# Fitting a helical minibinder to the strands of a DUF2442 protein

This site posed a problem of mixed chemistry. Its strands offered valine, isoleucine and proline side chains for burial, but charged groups lay among them, and a binder had to cover the former without stranding the latter away from water. The target was a DUF2442 domain-containing protein from Bacillota, and the binder was a 74-residue helical miniprotein. Every structure described here, like every gain, loss or neutral effect, was computed rather than measured.

Target sequence: MTGDIVRAQPLEDTILEIEYENGEVRVVNITPFLKGSLFEPLKNDSFFRKVFVNEETGTITWPNGADLCPDVLYMHSVPVSYTQKTGRVHRSSSKTGRVQP

Starting binder: MSKRVRAAKIILDLAMEYGGRSELFTREEFRERVRREFGGEVSERELEEYLRAFDEFKPIHRRAEEEYEAAAAQ

Predicted starting complex, target first:
């Protein structure tokens, strides 16, 4: 089980860089999820780039109400890095500095 | 876009291009693609790091394809 998403940044194509509350940074291609009328507008790049984080649910969302679950995104993502966080880190995979999974 | 993000994008692009069941979705193809795209800008240490990300992703991608095929059979 992943925690909440706290940052989402659109990259090229339909690729998102996402950061989880534990500092883990991953990238995912959301093309496989673009099925049905609710997700069809995301095929337009300018609409795709309007993605934002819903801080109440910890999900990523688009202005038309489409959203994606953090666990689903994690399972389809590639690890990139860890952002250092103050406070508690519950995973023991971290070392001093940046650590990749 | 950082080198790590660029390498991760190559993994995602290969997954979309070949599929997880393809004999071409391999560590060797990924390594070749990274070297071709990065040229001399990637060290062997960096490449080994990116290969670890590939190794983590590959079983996830295969599982996702299996789920897609099951859904398409309906």
């Amino acid at each position: 089980m992943t925690g909440d998403i706290v940052r989402a940044q659109p990259l090229e194509d339909t690729i998102l860089e996402i950061e989880y509350e534990n500092g883990e940074v991953r990238v995912v291609n959301i093309t496989p999820f673009l099925k049905g009328s609710l997700f069809e507008p995301l095929k337009n790049d300018s609409f795709f780039r309007k993605v934002f984080v819903n801080e109440e649910t910890g999900t990523i969302t688009w202005p038309n109400g489409a959203d994606l679950c953090p666990d689903v995104l994690y399972m389809h993502s590639v690890p990139v890095s860890y952002t250092q966080k103050t406070g508690r880190v519950h995973r023991s995979s971290s070392k001093t500095g940046r650590v990749q999974p | 876009m950082s080198k790590r993000v660029r390498a991760a994008k190559i993994i995602l692009d290969l997954a979309m291009e070949y599929g997880g069941r393809s004999e071409l979705f391999t560590r060797e193809e990924f390594r070749e693609r990274v070297r071709r795209e990065f040229g001399g800008e990637v060290s062997e240490r960096e490449l080994e790091e990116y290969l670890r990300a590939f190794d983590e992703f590959k079983p996830i991608h295969r599982r996702a394809e299996e789920e897609y095929e099951a859904a398409a059979a309906q």

Each step modified the incumbent, the best design up to that point, and its substitutions were discarded unless the variant took over. Substitutions always refer to the binder, and target residues are labelled as such.

## The contact faces of helices 1 and 3

Step 1 was Val5→Ile/Arg31→Glu/Ala64→Thr. Val5 had grazed target Leu11, Glu17, Val27 and Val80, and Ala64 target His76. Predicted affinity was essentially unchanged, so the starting design stayed. Ile5 settled against target Val80, while binder Glu56 lost its salt bridge to target Arg26. New contacts from helix 3 may have offset that loss.

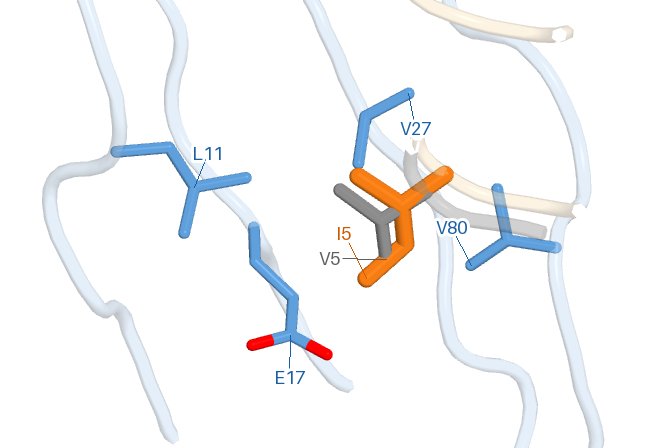
Val5→Ile is shown beside target Leu11, Glu17, Val27 and Val80, with the old side chain gray, the new one orange and target residues blue. Here and below, any dashes link polar atoms that lie close in one sampled model; a bond that most other predictions lack is treated as absent in the text.

Step 2, Met1→Lys/Glu56→Leu/Phe57→Leu, replaced both the partner of target Arg26 and the ring lying on target His76, Ser77 and Val78. Predicted affinity decreased sharply. No reliable binding arrangement emerged, plausibly because helix 3 gave up a charge pair and an aromatic contact together.

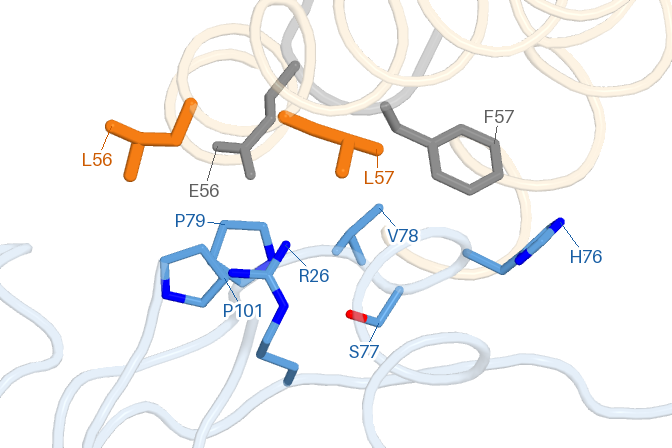
Glu56→Leu and Phe57→Leu appear with target Arg26 and His76 through Pro79.

Step 3 introduced Lys9→Tyr/Asp13→Val/Met16→Arg. Lys9 had paired with target Asp13 and leaned on target Ile15, while Met16 covered target Thr31 and Pro32. The set was predicted to be very harmful. The binder could not be placed with confidence, though putting a charge against proline was one possible cost.

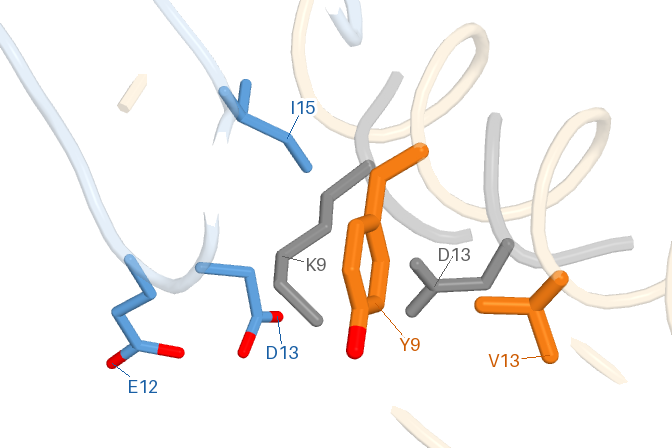
Lys9→Tyr and Asp13→Val are overlaid on the earlier pose near target Glu12, Asp13 and Ile15.

In step 4, Met1→His/Val5→Trp/Lys9→Ile changed two residues that had brushed target Leu11, along with the lysine paired with target Asp13. A large decrease in predicted affinity followed. The docking was uncertain, but tryptophan may have been too bulky for position 5.

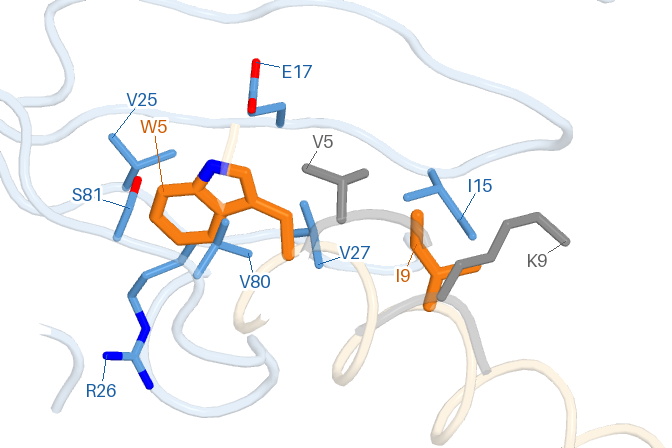
Val5→Trp and Lys9→Ile are overlaid on the earlier pose near target Ile15, Glu17, Val27 and Val80.

Step 5 combined Ala8→Tyr/Glu49→Asp/Ile60→Phe. Ala8 had sat against target Val78, and Ile60 against target Met75. Predicted affinity fell steeply, and no dependable complex formed. An alanine in direct contact usually leaves little spare room, so the tyrosine may have pushed helix 1 away.

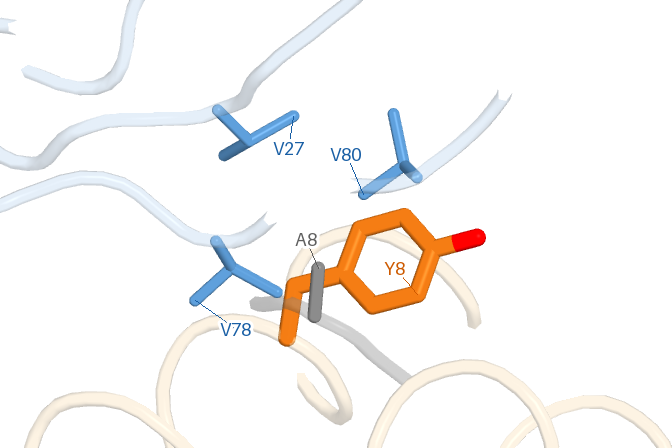
Ala8→Tyr is drawn with target Val27, Val78 and Val80.

Step 6 was Lys9→Ile/Thr26→Ser/Ile60→Asn. Lys9 had contacted target Asp13 and Ile15, Ile60 had met target Met75, and Thr26 lay in a loop without a steady partner. Predicted affinity increased, and this variant became the incumbent. Ile9 rested on target Glu12 and Ile15, binder Ala8 reached target Val27, and Asn60 only skimmed target Met75. Compact nonpolar packing may have outweighed the lost salt bridge, although no substitution was isolated and Ile9 had not rescued step 4.

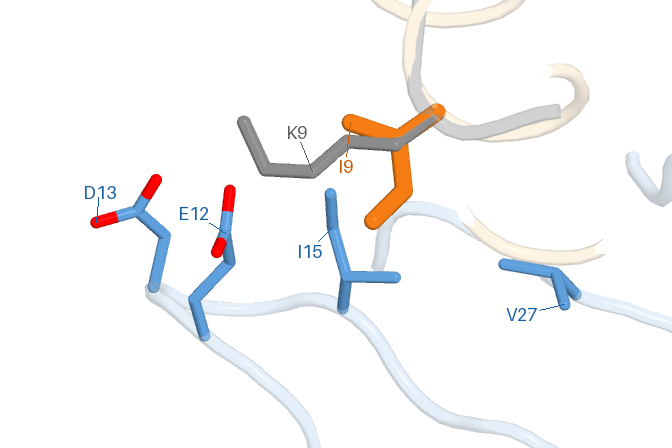
Lys9→Ile is shown among target Glu12, Asp13, Ile15 and Val27.

## Around target Pro79

Step 7 made Ile11→Leu/Ala53→Lys/Tyr68→Trp, at residues that had touched target Val78, Pro79 and Lys35, respectively. It was predicted to be strongly harmful. Leu11 kept its contact, but Lys53 made only glancing ones, Trp68 lost the tyrosine's hydrogen bond, and binder Glu56 separated from target Arg26. The long lysine may have unseated this part of helix 3.

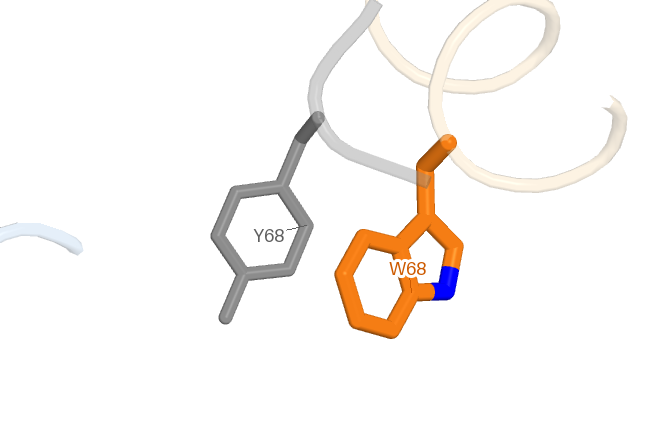
Tyr68→Trp is shown with the old binder laid onto the new pose and no target residue near enough to draw.

Step 8 tried Ile9→Asn/Ala53→Phe/Glu67→Ser. Ile9 had covered target Glu12 and Ile15, and Ala53 target Pro79. Predicted affinity decreased greatly, with no trustworthy pose to inspect. Lost nonpolar surface at position 9 and crowding at 53 were both plausible causes.

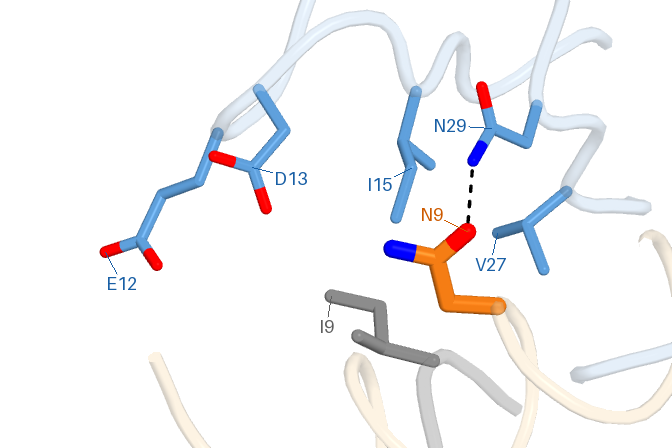
Ile9→Asn appears near target Glu12, Ile15, Val27 and Asn29.

Step 9, Ile9→Leu/Ala53→Leu/Glu56→Asp, altered those same two contact positions and the glutamate paired with target Arg26. Predicted affinity decreased. Leu9 retained target Ile15 and Leu53 lay against target Val78 and Pro79, but Asp56 found no lasting partner. Being one carbon shorter, aspartate probably could not reach the arginine.

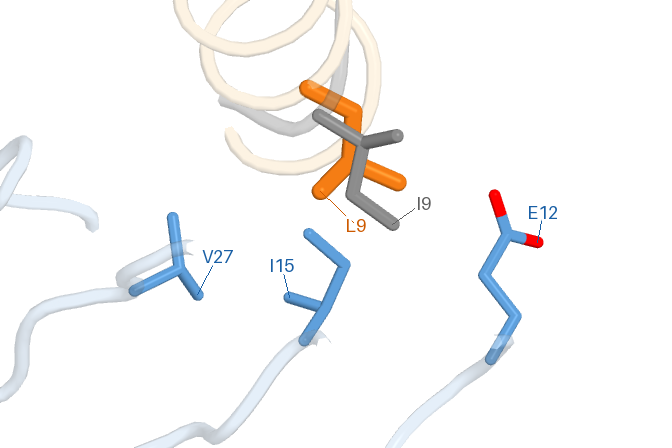
Ile9→Leu is drawn beside target Glu12, Ile15 and Val27.

Step 10 brought Arg45→Glu/Ala53→Gly/Asn60→Ile. Arg45 had no regular contact, Ala53 met target Pro79, and Asn60 lightly touched target Met75. The combination was predicted to be harmful. Ile60 regained its packing, but Gly53 scarcely reached the proline. Removing the methyl group may have cost both contact and helix stability.

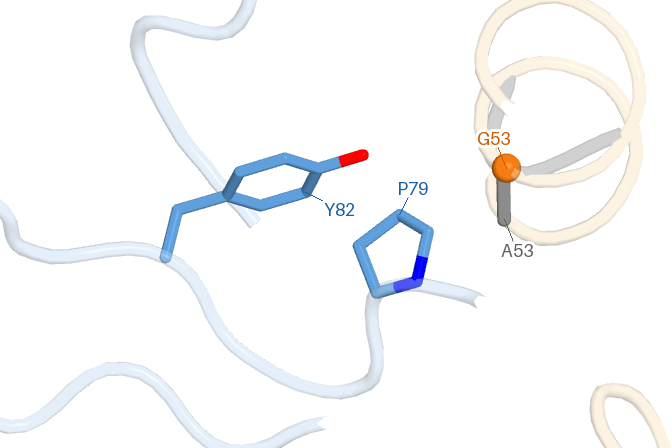
Ala53→Gly is shown near target Pro79 and Tyr82, with the old binder laid onto the new pose.

## The strand surface around target Val27

Step 11 was Leu12→Val/Glu49→Arg/Asn60→Glu. Of these residues, Leu12 had been the most engaged, spanning target Val27, Val28, Asn29 and Val78. Predicted affinity dropped markedly. Val12 reached only target Ile15 and Asn29, Glu60 had no stable contact, and binder Asp13 came close to target Glu12. Shorter reach and repulsion between acids probably contributed.

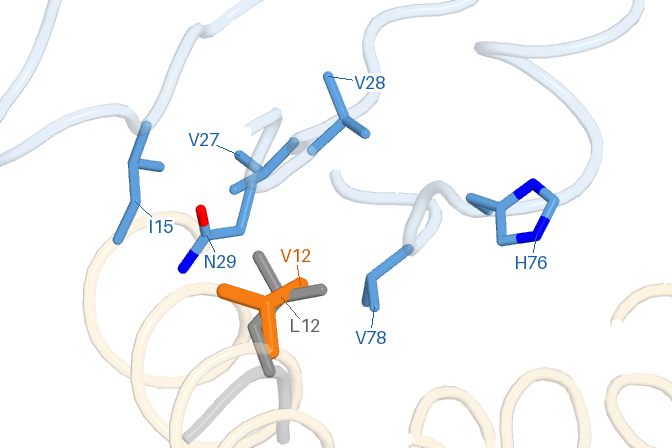
Leu12→Val appears with target Ile15, Val27, Val28, Asn29 and Val78.

In step 12, Val5→Tyr/Glu49→Phe/Glu56→Ala replaced a valine loosely touching the strands and the glutamate that engaged target Arg26 and Pro79. The predicted effect was severely harmful. Tyr5 covered target Leu11, Val27 and Val80 and hydrogen-bonded to target Glu17, yet the binder shifted and Ala56 held nothing. The ring's local gains apparently did not repay the losses elsewhere.

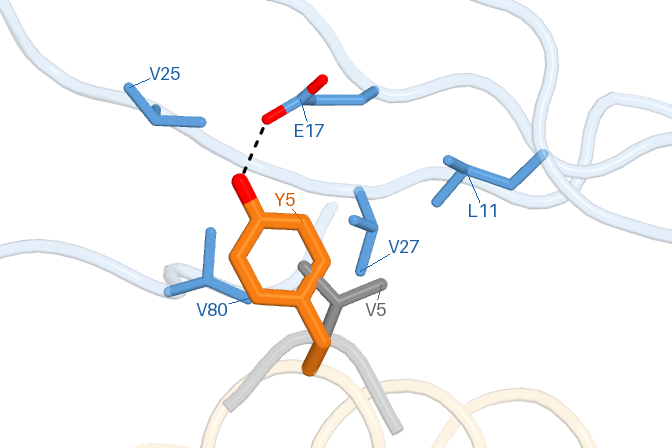
Val5→Tyr is shown with target Leu11, Glu17, Val27 and Val80.

Step 13 exchanged hydrophobic residues through Leu12→Val/Met16→Leu/Phe57→Leu. The originals had rested around target Val27, Thr31 and Val78, respectively. Predicted affinity decreased substantially. All three replacements still made contact, but binder Ala53 and Glu56 left target Pro79 and the salt bridge broke. Side-chain shape may therefore have mattered for seating the neighbouring residues.

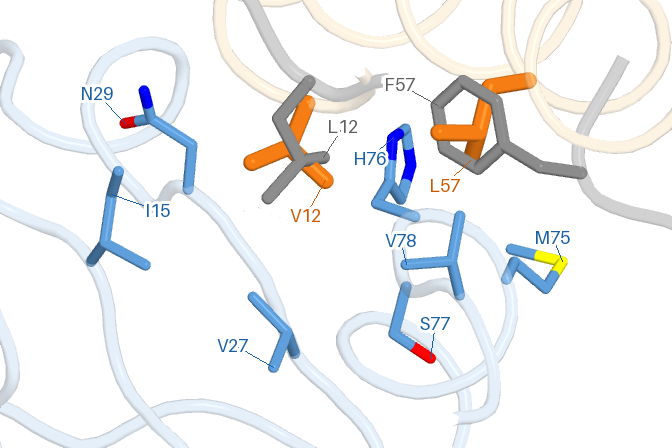
Leu12→Val and Phe57→Leu are drawn with target Ile15, Val27, His76 and Val78.

## Helix 1 and the interface margins

Step 14 applied Ile9→Arg/Glu56→Leu/Ala64→Thr, where the old partners had included target Ile15, Arg26 and His76, respectively. Predicted affinity was far lower, and the binder's placement was unresolved. Losing the compact hydrophobe and the salt bridge together was a reasonable explanation.

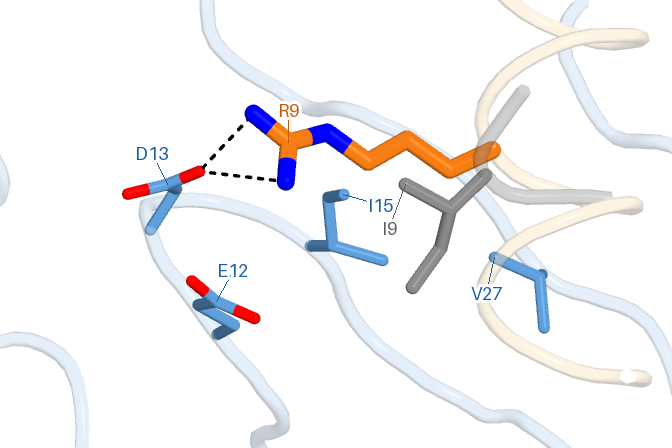
Ile9→Arg appears beside target Glu12, Asp13, Ile15 and Val27.

Step 15, Ala15→Leu/Glu32→Arg/Pro59→Glu, changed one residue in each helix, none in sustained contact with the target. It was predicted to be helpful and became the incumbent. The new residues also stayed off the target, and packing against target Ser77 and Lys35 was lost, so contacts did not explain the gain. Removing a proline may have steadied helix 3, but that was not tested alone.

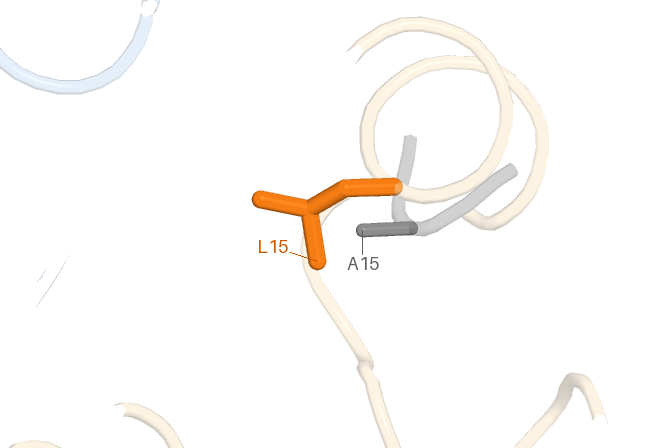
Ala15→Leu is shown with no target residue close enough to draw.

Step 16 was Val5→Phe/Met16→Phe/Asn60→Tyr. In the incumbent, Val5 lay on target Val27 and Val80, Met16 on target Thr31 and Pro32, and Asn60 on target Met75. Predicted affinity decreased heavily. Phe5 broadened its contacts, but the binder moved, Tyr60 landed on target Pro79, and binder Ala53 lost that contact. The rings were probably too large for the previous fit.

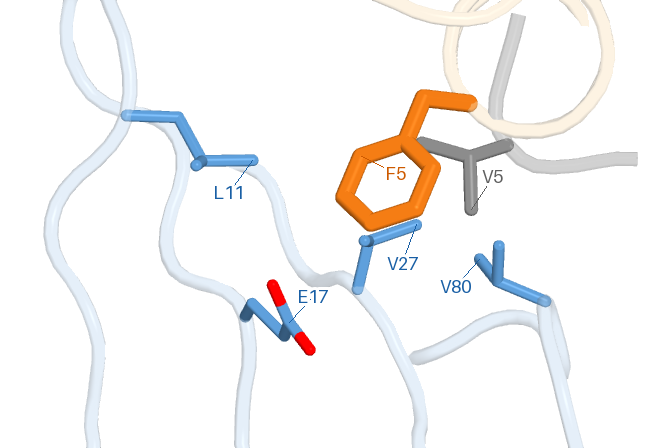
Val5→Phe is drawn among target Leu11, Glu17, Val27 and Val80.

## The interface as a whole

The best design came from step 15 and carried Lys9→Ile/Ala15→Leu/Thr26→Ser/Glu32→Arg/Pro59→Glu/Ile60→Asn. Its predicted affinity was far above that of the start, and its interface was modelled with confidence.

Final binder: MSKRVRAAIIILDLLMEYGGRSELFSREEFRRRVRREFGGEVSERELEEYLRAFDEFKENHRRAEEEYEAAAAQ

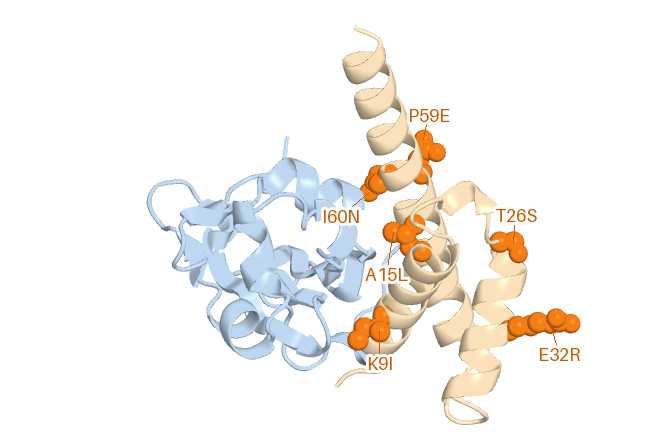
The whole complex is shown with the target pale blue, the binder pale orange and side chains that differ from the start as orange spheres.

The predictions favored a closely fitted, largely aliphatic face on helix 1. Binder Val5, Ala8, Ile11 and Leu12 covered the patch of target Val27, Val78 and Val80, with Arg4 also resting on that last valine. Ile9 suited target Ile15, and flexible Met16 lay over target Thr31 and Pro32.

On helix 3, they favored a small Ala53 against target Pro79, a Glu56 long enough to reach target Arg26, and an aromatic Phe57 over target His76 and Val78. Binder Asn60 and His61 met target Met75 and His76, and the helix no longer had a proline at position 59. Every variant that replaced Glu56 fared worse, although step 1 lost its salt bridge without a net penalty.

Because substitutions came in groups, the cautions remain inferences. The predictions disfavored variants with aromatic rings at positions 5 or 8, a shortened side chain at 12, leucine at 57, or any tested replacement of Met16 or Ala53. They preferred keeping both helices seated to adding local contacts with larger side chains.